Designing a minibinder for FlgN

Our target is the flagellar export chaperone FlgN from Thalassomonas: MNNVQQGLRGLVNGIKQDIIYYTRFQALLKEQQVAMQRHDSEKLLQVNQRHEKLYQVILAQAKKRKAILLKLGVSADNEGIEKVFNSLNHVSKGRVYELWQQLQQLTLDCQQQNDINGRLLAAQHELLNKLLHPQESGEYAPAMP

We start from this 78-residue minibinder: MSEEEFEELAEEMIEELKELEEKSSGERKEAIKKLIEELEEMLDEGDPVAREAYRIMFRIAYPKIRLLIKKLKEELEK

This is the structural model for those sequences.
């Protein structure tokens, strides 16, 4: 297996791994929403710890992808990724683009869920702040215990 | 958090942290410098998968970082 073939195989395998990791990331964000809704502070802490660990794995995967792209002679960004995909034959290009699009859709789904969770947290802090400090409505509450 | 919101909030936060870095020394200065570097890395990320992870975690961390900045300003502006 030559260096170009090894790089391409690594890139595809990394995308498949990231689909798994982002699927878990999405599940954790949904668990976070439920824990916030139930005011389950112990579960929320556990979910946040798992979320942080998974985030570090996703960043490590991005470093690996960057190394692969640079070794293949392209920029380590979306432009470089697209150049590699566009250099493949039509069958391989279609397969890789399908995986990449699936991964990108997962990241957008996670972003959407995260926005829901962020608005839920802000609303809960706003309500609590009004109950404890009636003269200071609308202020974002600190996360300090 | 939209891409535009992420860029605007992160850039504003970097500017505030740079001012605090200038007024700081020792371990505090180095910690602020590291935070600035992490935020700049997030803004420079061209890999869309990694960038979405940065945006997600930035939204989560934002209120905590804002609180830290507020406390640092109070300590340094006595």

Every structure here is predicted, and every binding outcome is inferred from those structures rather than measured.

1. We begin with K64P, in the binder's third helix, where Lys64 has no stable contact with the target. The variant is predicted to bind more loosely than the starting design, which remains our incumbent, the best so far. Proline makes no lasting contact either. It lacks a backbone amide hydrogen, so it probably disturbs the helix.

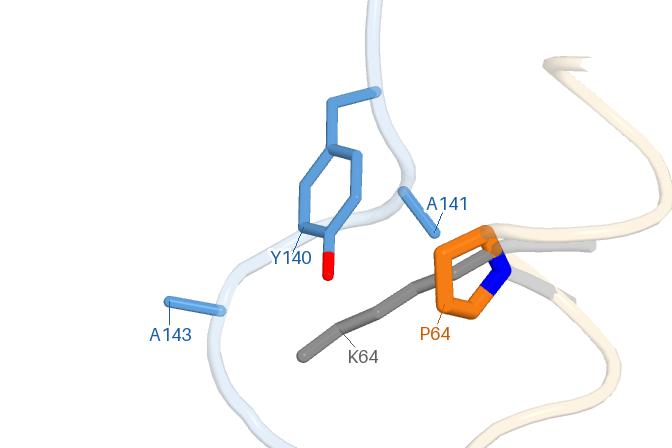
K64P near target Tyr140, Ala141 and Ala143, with the old side chain gray, the new one orange and target residues blue. These views use one predicted model apiece and draw its polar contacts as dashes; only those that persist from model to model count as bonds in the text.

2. On the same helix, R59E replaces an arginine that forms a salt bridge with target Asp115. This loosens the modelled grip. Glu59 hydrogen-bonds to target Gln111 and Asn114, but puts a negative charge beside Asp115, likely trading attraction for repulsion. Hydrogen bonds from binder Met1 and Glu52 to target Gln111 also disappear, as does the one from binder Ala53 to target Tyr22.

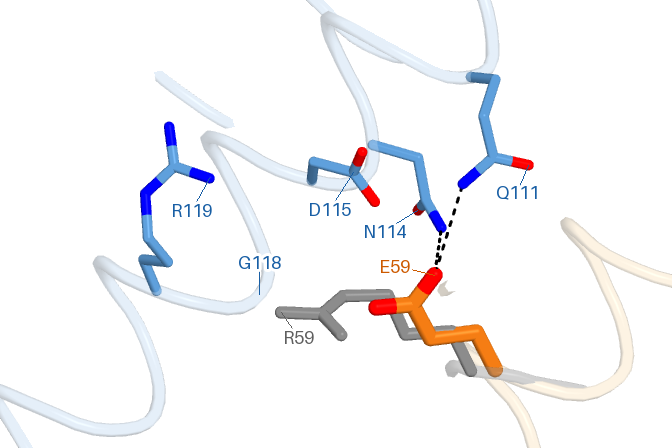
R59E with target Gln111, Asn114 and Asp115.

3. R59Y exchanges that same partner of target Asp115 for tyrosine. Predicted affinity comes out far behind the incumbent's, and the binder cannot be placed reliably. Both replacements remove the positive charge, suggesting that the salt bridge matters, though that doesn't explain why tyrosine fares worse than glutamate.

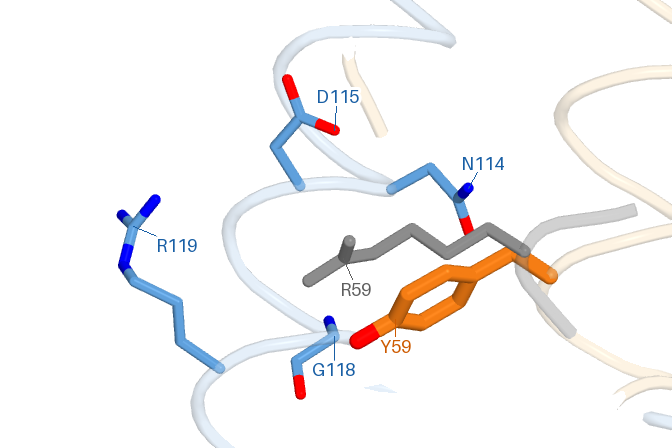
R59Y with target Asn114, Asp115, Gly118 and Arg119.

4. Next door, I60Q replaces an isoleucine that only grazes target His51 and Asn114. The substitution is predicted to favor complex formation, and this variant becomes the incumbent. Gln60 hydrogen-bonds to target Gln32 and Asn114, while binder Val49 gains contact with target Arg65. An amide seems to suit this polar patch, offering bonds that a hydrocarbon cannot.

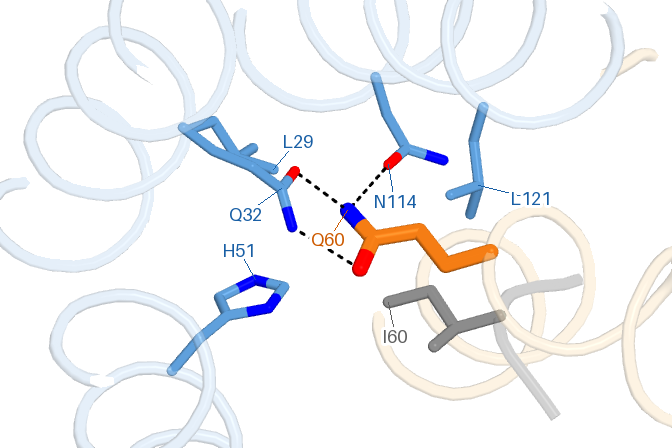
I60Q with target Gln32, His51 and Asn114.

5. R28I takes us to the binder's second helix, where Arg28 has no regular target partner. The variant roughly matches the incumbent in computed binding and is not kept. Ile28 doesn't engage the target either, which is presumably why the lost charge matters little.

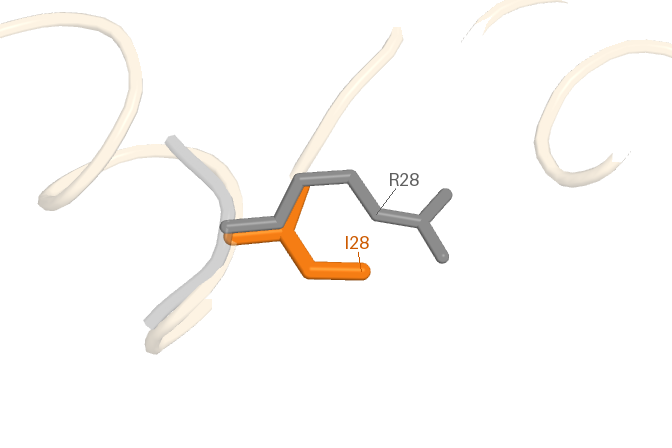
R28I, with no target residue near enough to draw.

6. With Q60K we replace the glutamine bonded to target Gln32 and Asn114. Binding is predicted to be on par with the incumbent, so Gln60 stays. Lysine keeps those hydrogen bonds and rests against target His51 and Asn114. Apparently a long hydrogen-bond donor serves here whether charged or neutral.

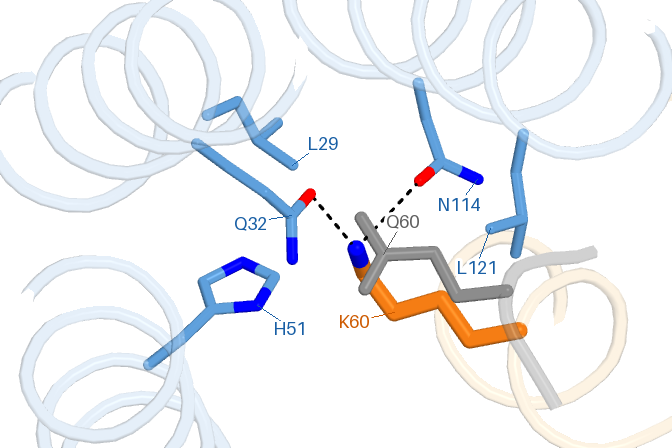
Q60K with target Gln32, His51 and Asn114.

7. Farther along the third helix, L67A shortens a leucine lying against target Leu132. The modelled grip is about unchanged, and we retain leucine. Ala67 has no persistent contact with the target, so this hydrophobic contact appears dispensable.

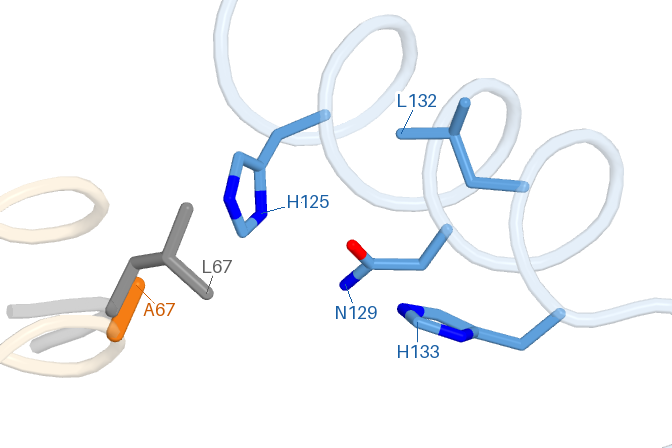
L67A with target His125, Asn129, Leu132 and His133.

8. This round tests D47L, in the loop before the third helix, where binder Asp47 forms a salt bridge with target Arg65. Expected affinity falls far behind, and no trustworthy bound arrangement emerges. Leucine cannot pair with arginine's charge, and losing aspartate may also unsettle the start of the helix.

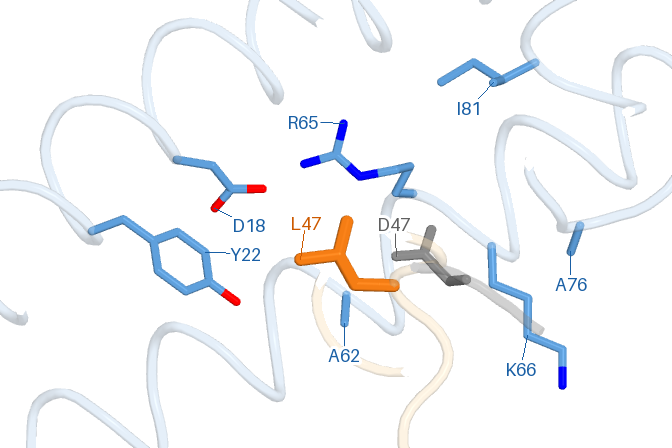
D47L with target Ala62, Arg65 and Lys66.

9. Back on the second helix, E38I replaces a glutamate with no consistent target contact. The prediction is that it favors complex formation, so we carry it forward alongside I60Q. Ile38 also stays off the target. Elsewhere, binder Pro48 gains contact with target Ile81 and binder Val49 with target Asp18, while binder Ala53 leaves target Tyr55. An indirect effect through the binder's fold is plausible, but the contacts don't establish a cause.

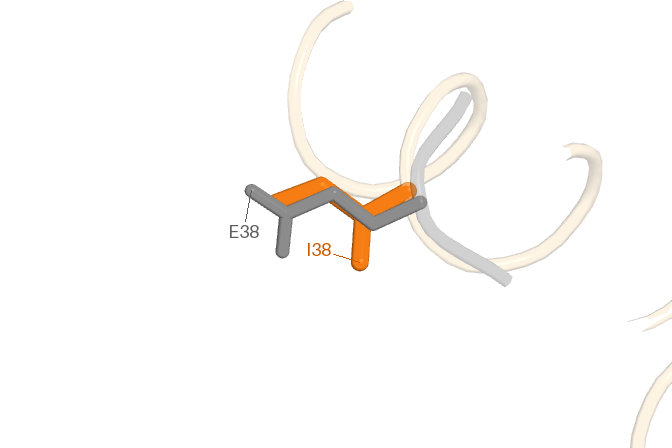
E38I, with no target residue within drawing range.

10. In the first helix, E5D shortens a glutamate that has no steady hold on the target. This binder performs about like the incumbent in the predictions and is set aside. Asp5 likewise finds no partner, although binder Tyr54 gains contact with target Tyr55. Keeping the charge at a peripheral site probably changes little.

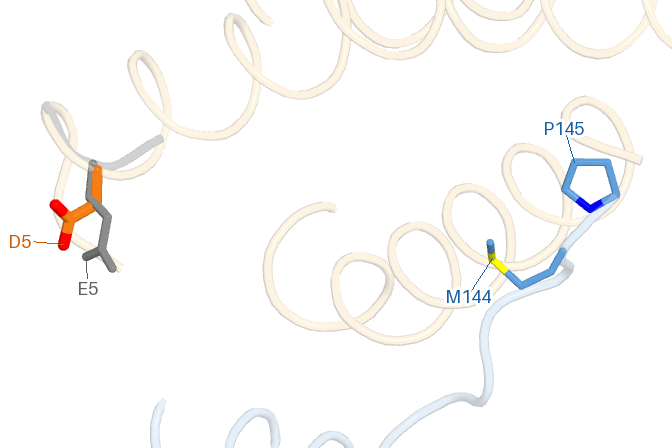
E5D with target Met144 and Pro145.

11. V49I enlarges a valine early in the third helix, nestled among target Asp18, Tyr22, Arg65 and Trp100, its backbone hydrogen-bonded to Tyr22. Predicted binding is level with the incumbent, and valine stays. Ile49 preserves these contacts and also reaches target Leu103. The site seems to accommodate an extra carbon without rewarding it.

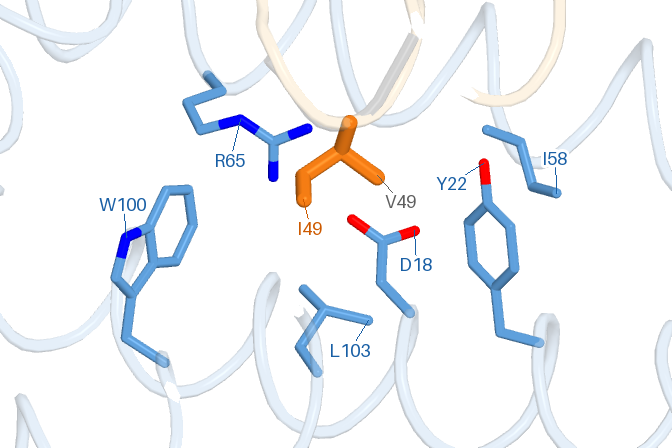
V49I with target Tyr22, Arg65, Trp100 and Leu103.

12. Now consider I56E. Binder Ile56 sits against target Phe25, Cys110 and Asn114, with a backbone hydrogen bond to Asn114. Glutamate greatly loosens the computed grip, leaving no dependable picture of the complex. The likely cost is burying a charge in a largely hydrophobic site.

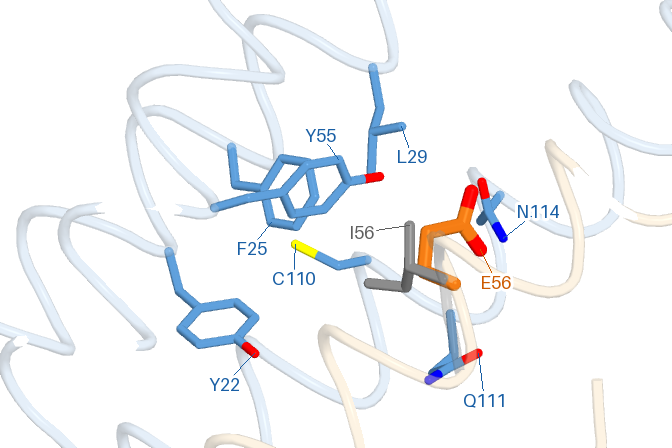
I56E, overlaid on the incumbent's pose, with target Phe25, Cys110 and Asn114.

13. One position on, M57E replaces a methionine resting on target Tyr55. Predicted affinity comes out about even, and methionine stays. Glu57 still touches Tyr55, but approaches the like charge of target Glu52. Binder Ala53 and Tyr54 gain contact with that same tyrosine, while binder Ile56 loses target Cys110. These gains and losses may cancel.

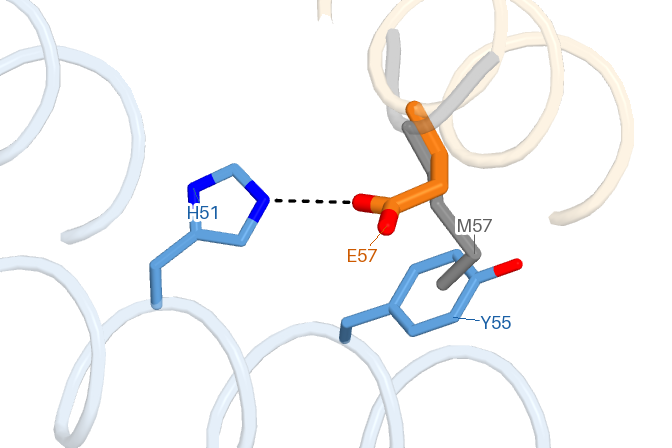
M57E with target His51 and Tyr55.

14. E52D shortens the binder's own Glu52, a third-helix residue that leans on target Thr107 and hydrogen-bonds to target Gln111. It is expected to leave complex formation essentially unaffected, and is not adopted. Asp52 keeps the packing and a backbone bond to Gln111, while its side chain bonds to Thr107 instead. One polar partner apparently stands in for the other.

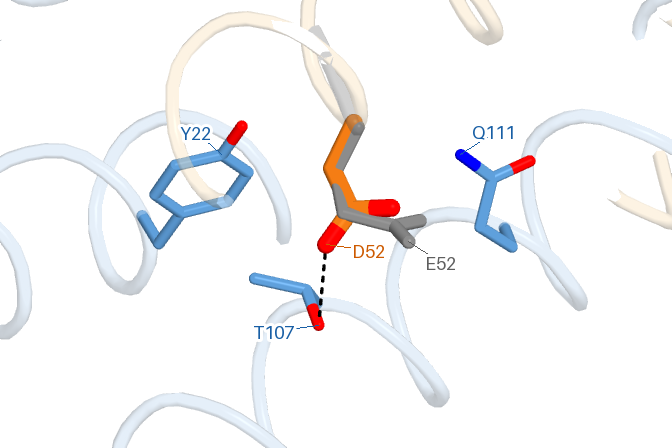
E52D with target Tyr22, Thr107 and Gln111.

15. Q60M revisits the glutamine that bonds to target Gln32 and Asn114 and now also touches target Leu121. The variant underperforms the incumbent in modelled binding. Met60 lies against target His51 without those hydrogen bonds, and binder Asp47, Val49 and Pro63 lose some packing. Taken with isoleucine and lysine, this suggests that the position prefers a hydrogen-bond donor.

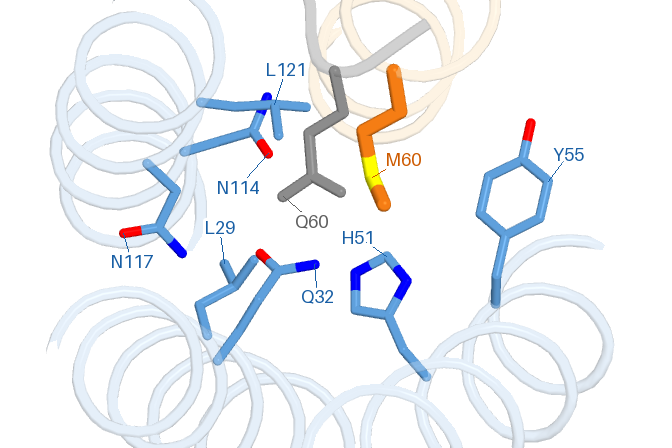
Q60M with target Gln32, His51, Asn114 and Leu121.

16. Y54H changes a third-helix tyrosine that contacts target Leu59. The variant is predicted to bind more tightly and becomes the incumbent. His54 keeps that contact while both touching and hydrogen-bonding to target Tyr55. Binder Ala53 and Met57 gain contact with target Tyr55 and His51, respectively, although binder Glu45 loses a salt bridge to target Lys66. The smaller polar ring probably fits more closely here.

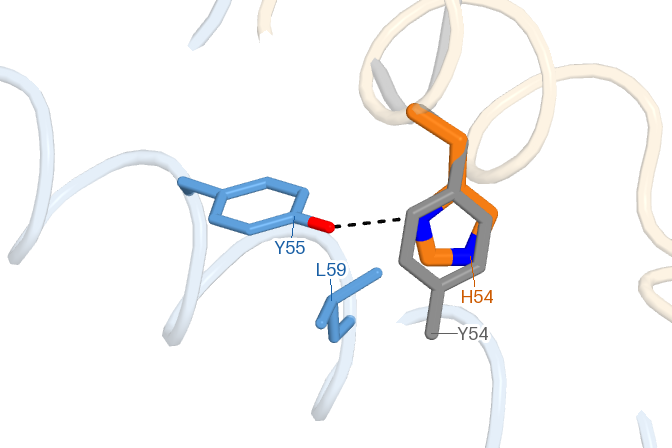
Y54H with target Tyr55 and Leu59.

The best design overall carries E38I, Y54H and I60Q, and is predicted to bind far better than the start: MSEEEFEELAEEMIEELKELEEKSSGERKEAIKKLIEILEEMLDEGDPVAREAHRIMFRQAYPKIRLLIKKLKEELEK

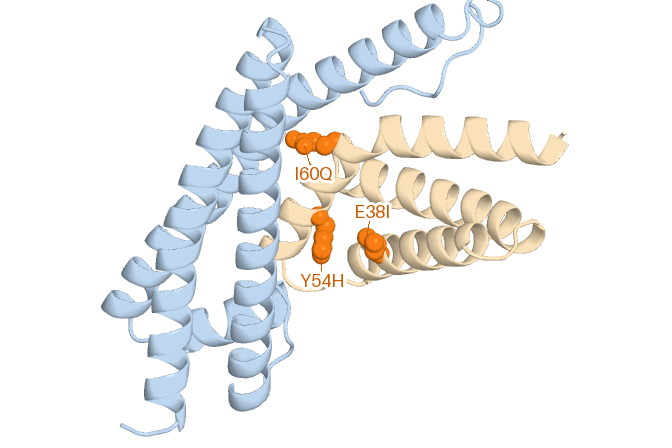
The final complex, with the target pale blue, the binder pale orange and side chains changed from the start as orange spheres.

So what does FlgN want from a binder? The predictions favor an interface carried by the third helix and the loop before it. They favor Asp47 opposite target Arg65, Arg59 opposite target Asp115, and hydrophobic Ile56 against target Phe25 and Cys110. Binder Pro48 and either valine or isoleucine at 49 cover target Trp100. Binder position 60 does best with glutamine or lysine reaching target Gln32 and Asn114, and position 54 with histidine beside target Tyr55. Isoleucine at binder position 38 is also favored, apparently indirectly.

Binder positions 5, 28, 52, 57 and 67 tolerate the substitutions tried. What the predictions discourage is giving up the salt bridge at 47 or 59, putting an acid at 56, using a nonpolar side chain at 60, or introducing proline at 64.